# Fitting a minibinder to a YruB-family glutaredoxin-like protein

The surface this binder covers is made mostly of loops, together with the start of a helix and a little of a strand. It offers nonpolar side chains, a tyrosine and exposed backbone groups, and it belongs to a glutaredoxin-like protein of the YruB family.

Target sequence: MTESSVQNQASEISTVKVYSTPVCPYCQMAKDFLKKNNIAYQEIDVSKNEQSFQEMVQRSGQMGVPVLDVKGTIVVGFNRRAIAQLLDIQLDL

Starting minibinder, 88 residues: SVEVKGIEKDKDGNLQWYELDRKNKVFRLVLKDTNGNSYMLQFKKGKSVYAKEDKDGNGMAIPPSKKLRRIFAKLDKKYEKERKEFLQ

Predicted complex (target, then binder):
Amino acid sequence: MTESSVQNQASEISTVKVYSTPVCPYCQMAKDFLKKNNIAYQEIDVSKNEQSFQEMVQRSGQMGVPVLDVKGTIVVGFNRRAIAQLLDIQLDL
Amino acid sequence: SVEVKGIEKDKDGNLQWYELDRKNKVFRLVLKDTNGNSYMLQFKKGKSVYAKEDKDGNGMAIPPSKKLRRIFAKLDKKYEKERKEFLQ
């Protein structure tokens, strides 16, 4: 469930995008959560590209980070429960 | 772990404090409103970021409103010595 799952997703266009900035604790938590669960993702640094920032704002309706695109669904902020539900990840209890 | 210090209640019932995260070298000013929402100004390595967090721990970095900037400017001035001492 580890290397082969990551390898399969890496051979295709990523289904998860993370709009982030370098100085963003919740962005790091989101990326760590995805990595821990072997989910491939594209990181989009909105501090380096005005077009990417405007895309994030248009899609999410607000200017905060992170914003995740999980298989076409926008999740605003690091909402661990929502991300896990969209990706069928079993959360530790 | 994180040290929580200076817990006070302001005139509107909001809680205010500062935190020392020695492991990550982060100084954090925190405001928790009466609805359970937390707002933070976090300092690390000469940079700062505003954040908000709901009661379930779901959070994000945010651009601050003018009101939020004013509140945290006062809080930062109050704890400026502690911040400088910790981050030196």
């Amino acid at each position: 469930m580890t290397e082969s799952s990551v390898q399969n997703q890496a051979s295709e266009i990523s289904t998860v995008k993370v709009y982030s900035t370098p100085v963003c604790p919740y962005c790091q938590m989101a990326k760590d959560f995805l990595k821990k669960n072997n989910i491939a993702y594209q990181e989009i640094d909105v501090s380096k590209n005005e077009q990417s920032f405007q895309e994030m704002v248009q899609r999410s309706g607000q200017m905060g980070v992170p914003v995740l695109d999980v298989k076409g669904t926008i999740v605003v902020g690091f909402n661990r429960r929502a991300i896990a539900q969209l990706l069928d990840i079993q959360l530790d209890l | 772990s994180v040290e929580v210090k200076g817990i006070e209640k302001d005139k509107d019932g909001n809680l205010q404090w500062y935190e020392l995260d020695r492991k990550n070298k982060v100084f954090r000013l925190v405001l928790k409103d009466t609805n359970g929402n937390s707002y933070m100004l976090q300092f690390k390595k000469g940079k700062s970021v505003y954040a908000k967090e709901d009661k379930d721990g779901n959070g994000m970095a945010i651009p601050p409103s003018k009101k939020l900037r004013r509140i945290f400017a006062k809080l930062d001035k109050k704890y400026e010595k502690e911040r400088k001492e910790f981050l030196q």

All structures and outcomes here are computed, and none has been confirmed by experiment. Each mutant is made from, and compared with, the best design so far, called the incumbent.

## V49I/M60Y

Problem: Binder V49 rests against target V23, while binder M60 lies across target G64, V65, V76 and G77. If the incumbent acquires V49I/M60Y, which way does binding move?

Solution: Sharply downward, by prediction. No reliable bound arrangement emerges. A rigid ring may fit poorly where flexible methionine lies, but either substitution could be responsible.

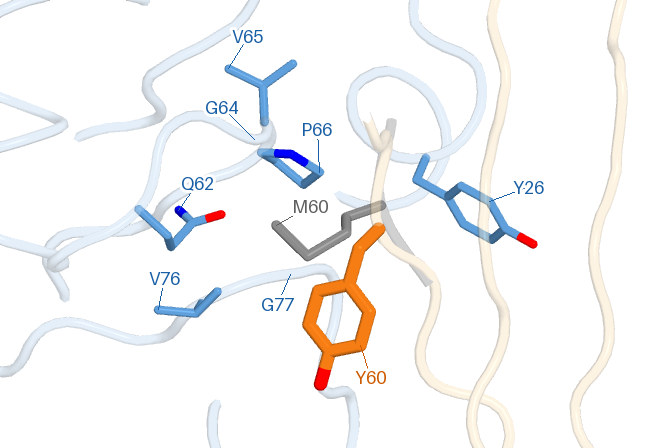
M60Y with target Y26, Q62, G64, V65, P66, V76 and G77, with the old side chain gray, the new one orange and the target's residues blue. Each close-up shows one of several predicted models, with close polar atoms joined by dashes; some don't hold up in repeat predictions, and the text doesn't count them.

## E53R/I62V

Problem: Binder E53 hydrogen-bonds to target Y26 and leans against it, and binder loop residue I62 grazes target G64. Would E53R/I62V bind less well than the incumbent?

Solution: Yes, it is predicted to bind far less well, and its placement is uncertain. Arginine reverses the charge and cannot accept a hydrogen bond as glutamate does, a plausible cause that this pair does not isolate.

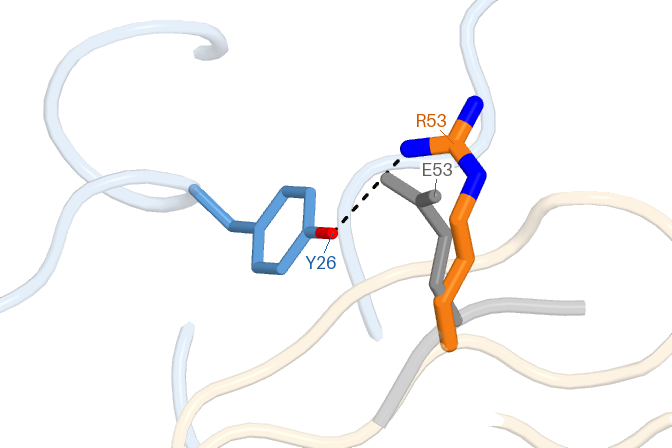
E53R beside target Y26.

## G59F

Problem: Binder G59, in a strand, shares a backbone hydrogen bond with target F78. Following G59F, how does binding compare with the incumbent's?

Solution: Modelled binding is far worse, with no dependable complex. Glycine probably allows a close approach of the backbones that a large side chain obstructs.

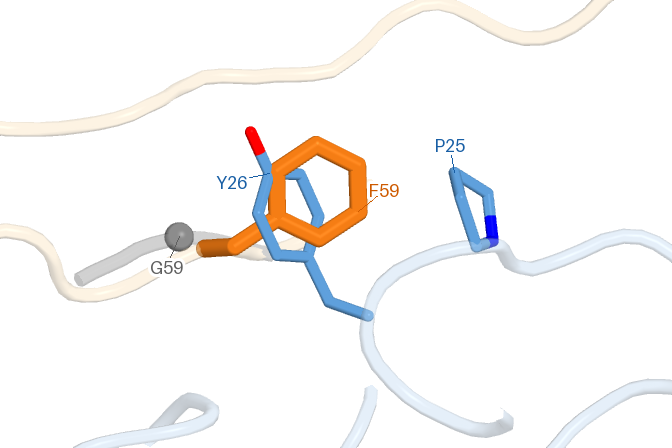
G59F laid onto the earlier design's pose, with target P25 and Y26.

## V49I/G59Y/A61S

Problem: Binder V49 touches target V23, and binder G59 and A61 make backbone hydrogen bonds with target F78 and V65, respectively. Does V49I/G59Y/A61S weaken or strengthen binding?

Solution: It greatly weakens predicted binding, and the binder cannot be placed with confidence. Given G59F, the ring at position 59 is the leading suspect, though the other substitutions may contribute.

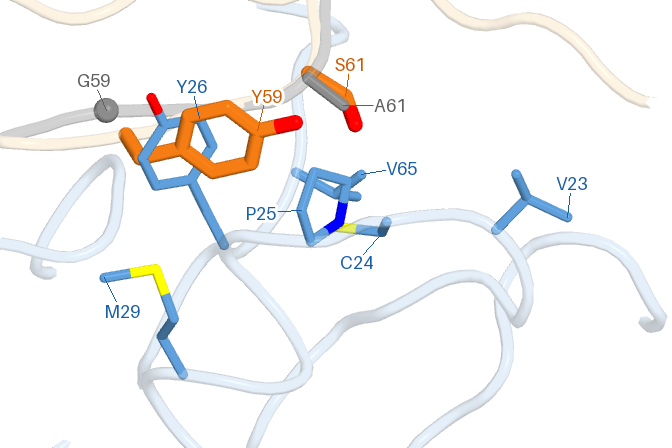
G59Y and A61S laid onto the earlier design's pose, with target V23, C24, P25, Y26, M29 and V65.

## A51I/N58E

Problem: Binder strand residues A51 and N58 contact target Y26 and N79, respectively. Could A51I/N58E cost the binder some of its grip?

Solution: Yes, the computed grip loosens drastically, leaving no trustworthy contacts to inspect. Isoleucine's branch near the backbone or glutamate's charge might be unwelcome.

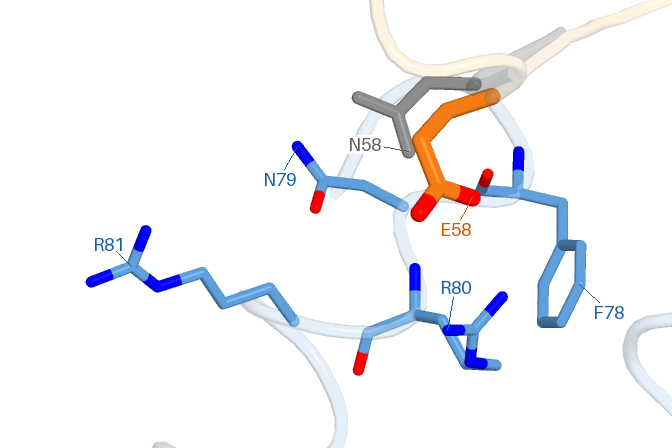
N58E with target F78, N79, R80 and R81.

## Q16L/R28E/Q42W

Problem: In the binder's strands, Q16 and R28 have no lasting target contact, and Q42 just brushes target P25. If the incumbent takes on Q16L/R28E/Q42W, where does binding go?

Solution: Upward, the prediction says, and this mutant becomes the incumbent. W42 settles against target V23 and P25, while L16 and E28 stay out of the interface. Binder M40 now meets target Y26, and binder K47 meets target V23. The broad indole plausibly suits this nonpolar patch, although three simultaneous substitutions leave the credit open.

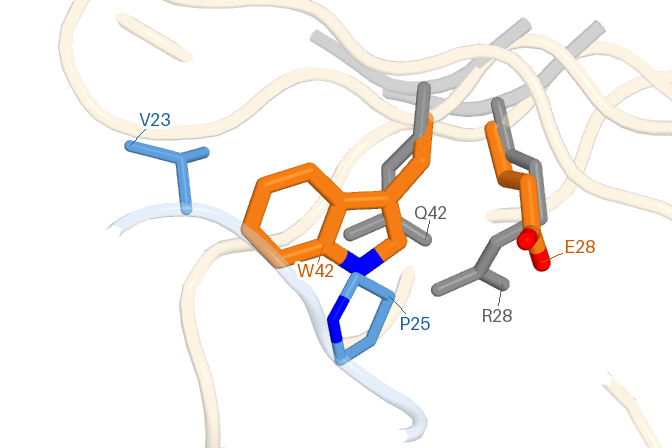
Q42W and R28E, with target V23 and P25.

## V49A/A61M

Problem: Binder V49 covers target V23, and binder A61 pairs with the backbone of target V65. Would V49A/A61M bind less well than the incumbent?

Solution: Yes, weaker binding is expected. M61 keeps the backbone bond and touches target C24, P25, Y26 and V65, but A49 loses hold of target V23. That loss may outweigh the additions, or methionine may crowd the site.

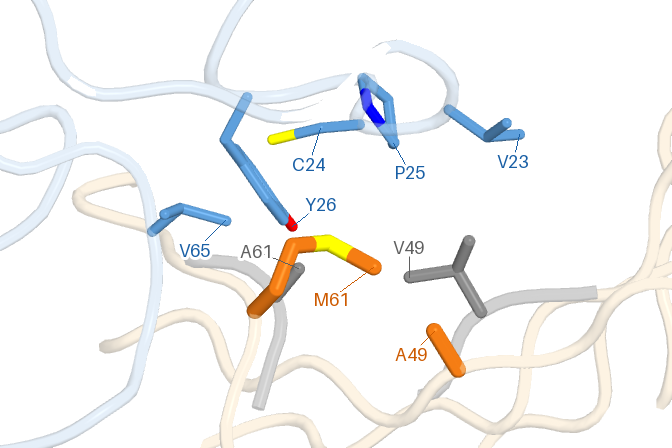
A61M and V49A with target V23, C24, P25, Y26 and V65.

## K32E/M40Y

Problem: Binder strand residue K32 makes no persistent target contact, whereas binder M40 lies against target Y26. After K32E/M40Y, how does the binder compare with the incumbent?

Solution: It is predicted to bind worse. E32 remains off the interface, and Y40 only skims target Y26. Methionine may mould to that ring better than tyrosine can, though the charge reversal could also matter.

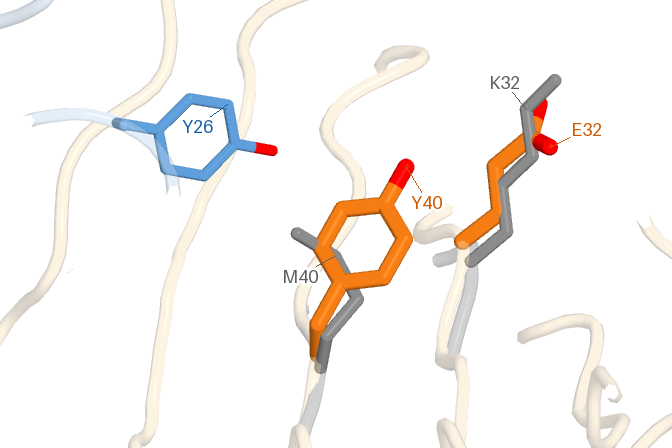
M40Y and K32E, with target Y26.

## W17Y/D76N

Problem: Binder W17 sits in a strand and binder D76 in a helix, neither in steady contact with the target. Does W17Y/D76N weaken or strengthen binding?

Solution: It strengthens computed binding, and both substitutions are carried forward. Neither new residue engages the target, so contacts do not explain the gain.

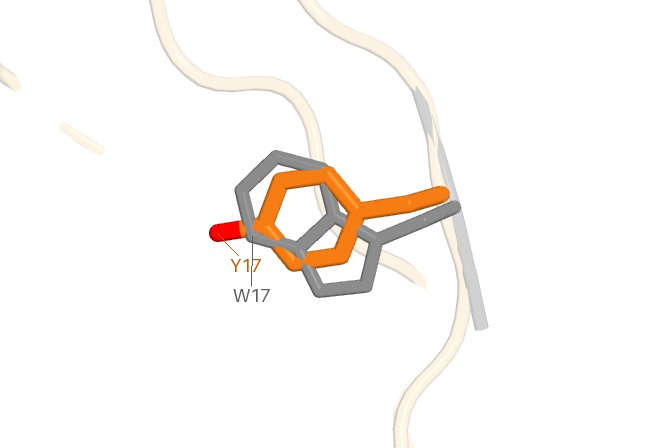
W17Y, with no target residue near enough to draw.

## W42L/E53M/M60W

Problem: Binder W42 now rests on target P25, binder E53 bonds to and lies against target Y26, and binder M60 spans target G64, V65, V76 and G77. Could W42L/E53M/M60W loosen the grip?

Solution: Yes, severely in the prediction, which yields no convincing complex. The mutant removes a ring at 42, gives up a hydrogen-bonding group at 53 and adds bulk at 60, and any of these could hurt.

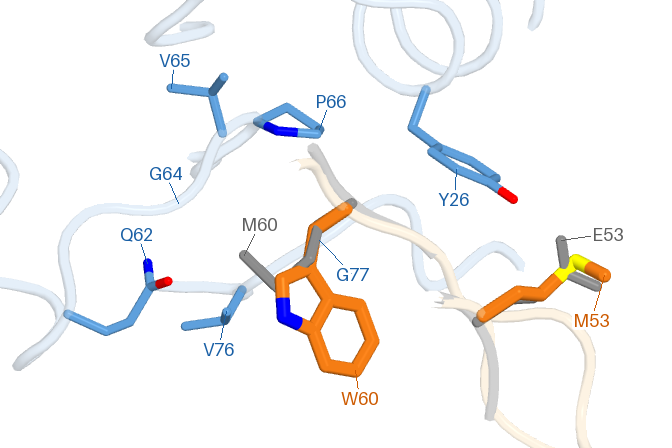
M60W and E53M with target Y26, Q62, G64, V65, P66, V76 and G77.

## E53D

Problem: Binder E53 offers target Y26 both a hydrogen bond and side-chain packing. Supposing the incumbent acquires E53D, which way does binding shift?

Solution: Steeply downward, as modelled. D53 keeps the hydrogen bond but loses the packing. Aspartate has the same charge and one less methylene, which suggests that glutamate's reach matters.

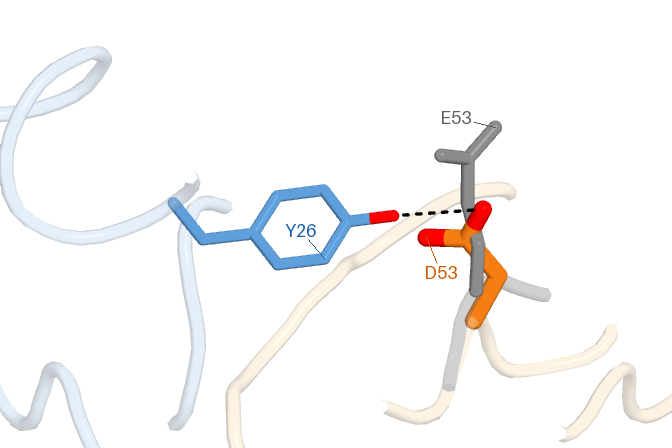
E53D beside target Y26.

## W42Q

Problem: Binder W42 covers target P25, and W42Q restores the starting residue. Would this mutant bind less well than the incumbent?

Solution: Yes, far less well by prediction. Q42 makes only glancing contact with target P25 and Y26. Binder M40 also loses target Y26, and binder K47 loses target V23. This reversal isolates tryptophan's contribution and suggests that it helps seat neighbouring side chains.

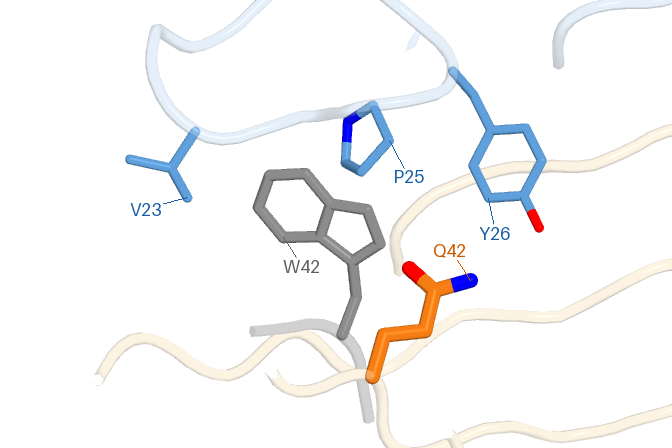
W42Q with target V23, P25 and Y26.

## A51R/G59S

Problem: Binder A51 touches target Y26, and binder G59 bonds to the backbone of target F78. Following A51R/G59S, how does binding compare?

Solution: It is computed to be much worse, and the bound arrangement is uncertain. Arginine may bring charge to a spot that prefers hydrocarbon, or even serine may be too large at 59.

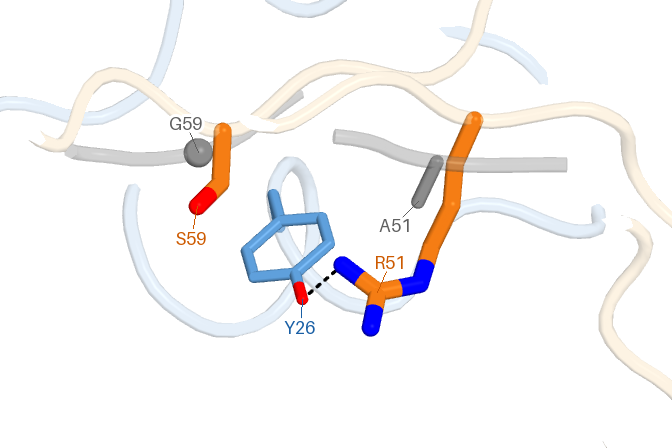
G59S and A51R with target Y26.

## I62S

Problem: Binder I62 sits in a loop, in faint contact with target G64. Does I62S weaken or strengthen binding?

Solution: It weakens predicted binding. S62 touches target G64 just as lightly, so the contacts offer no explanation. Isoleucine might help shape the binder's own loop.

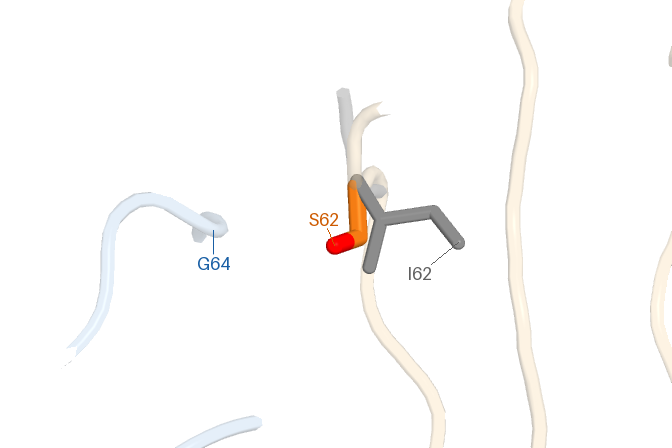
I62S beside target G64.

## A51L

Problem: Binder A51 presents a methyl group to target Y26. Could A51L cost the binder some grip?

Solution: No, the modelled grip tightens, making this mutant the incumbent. L51 reaches target P25 as well as Y26, probably filling nonpolar space that alanine leaves open. The earlier A51I/N58E result may therefore reflect isoleucine's different shape or the accompanying N58E.

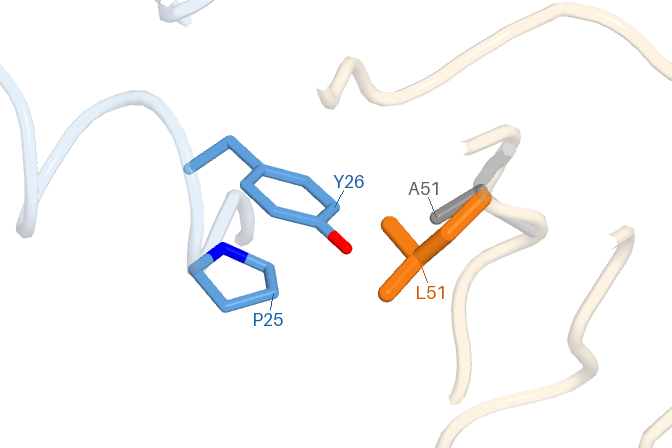
A51L with target P25 and Y26.

## W42I

Problem: The ring of binder W42 lies against target P25. If the incumbent acquires W42I, in which direction does binding move?

Solution: Far downward, according to the prediction. I42 still contacts target P25, so a nonpolar contact alone seems insufficient. Tryptophan's size and flat shape probably matter.

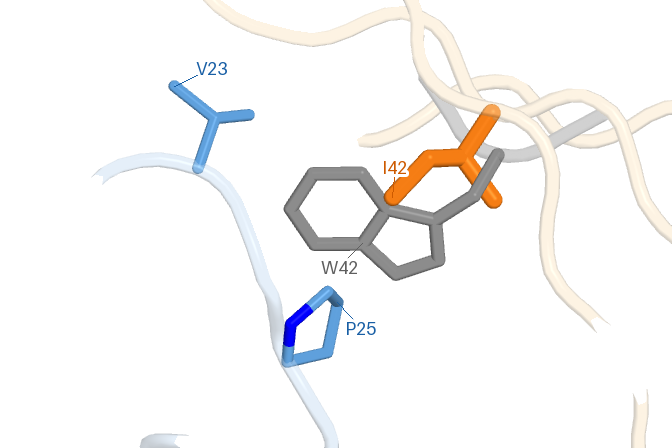
W42I with target V23 and P25.

## W42F/L51E/I62V

Problem: Binder W42 meets target P25, binder L51 meets target P25 and Y26, and binder I62 grazes target G64. Would W42F/L51E/I62V bind less well than the incumbent?

Solution: Yes, it is expected to bind far less well. F42 and E51 keep the same partners, and V62 sits more fully against target G64, so lost contacts are no explanation. A smaller ring or a charge against nonpolar surface could be the cause, but no substitution is isolated.

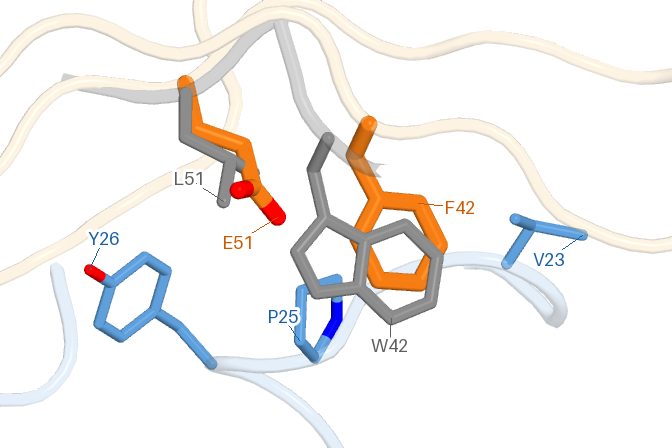
L51E and W42F with target V23, P25 and Y26.

## Q16L/W17Y/R28E/Q42W/A51L/D76N

The best design overall is the incumbent established by A51L. It carries these six substitutions, has a confidently modelled interface and is predicted to bind far better than the starting design.

Final sequence: SVEVKGIEKDKDGNLLYYELDRKNKVFELVLKDTNGNSYMLWFKKGKSVYLKEDKDGNGMAIPPSKKLRRIFAKLNKKYEKERKEFLQ

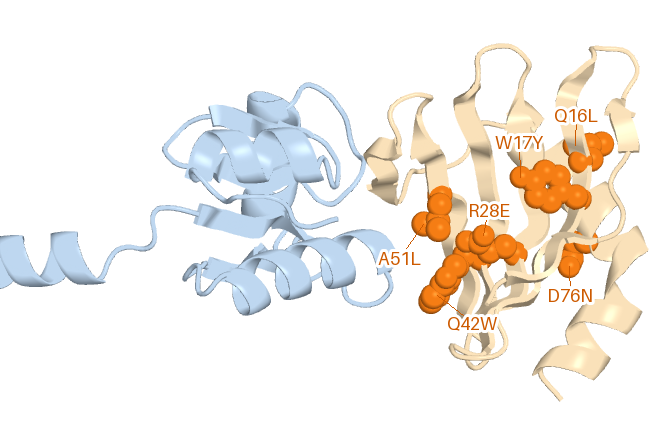
The whole final complex, with the target pale blue, the binder pale orange and side chains that differ from the start as orange spheres.

## What this target wants from a binder

The predictions favor broad nonpolar cover over target V23, P25 and Y26. Single substitutions support tryptophan at binder position 42, over glutamine or isoleucine, and leucine at 51, over alanine. Binder M40, K47 and V49 complete this cover, though their separate contributions are untested. At binder position 53, glutamate is favored over the shorter aspartate for reaching target Y26, although in the final design it retains only the hydrogen bond.

The predictions also favor preserving the strand that pairs with the target's backbone, where binder G59 bonds to target F78 and binder A61 to target V65. Between them, flexible M60 lies on target G64, V76 and G77. On the flanks, binder N58 and P63 touch target N79 and M63, and isoleucine is preferred to serine at binder position 62.

The clearest things to avoid are a ring at binder position 59 and smaller side chains at 42 or 53. Rings at 40 or 60, charge at 51, a trimmed side chain at 49 and larger ones at 61 also look unfavorable, but that evidence comes only from combined substitutions.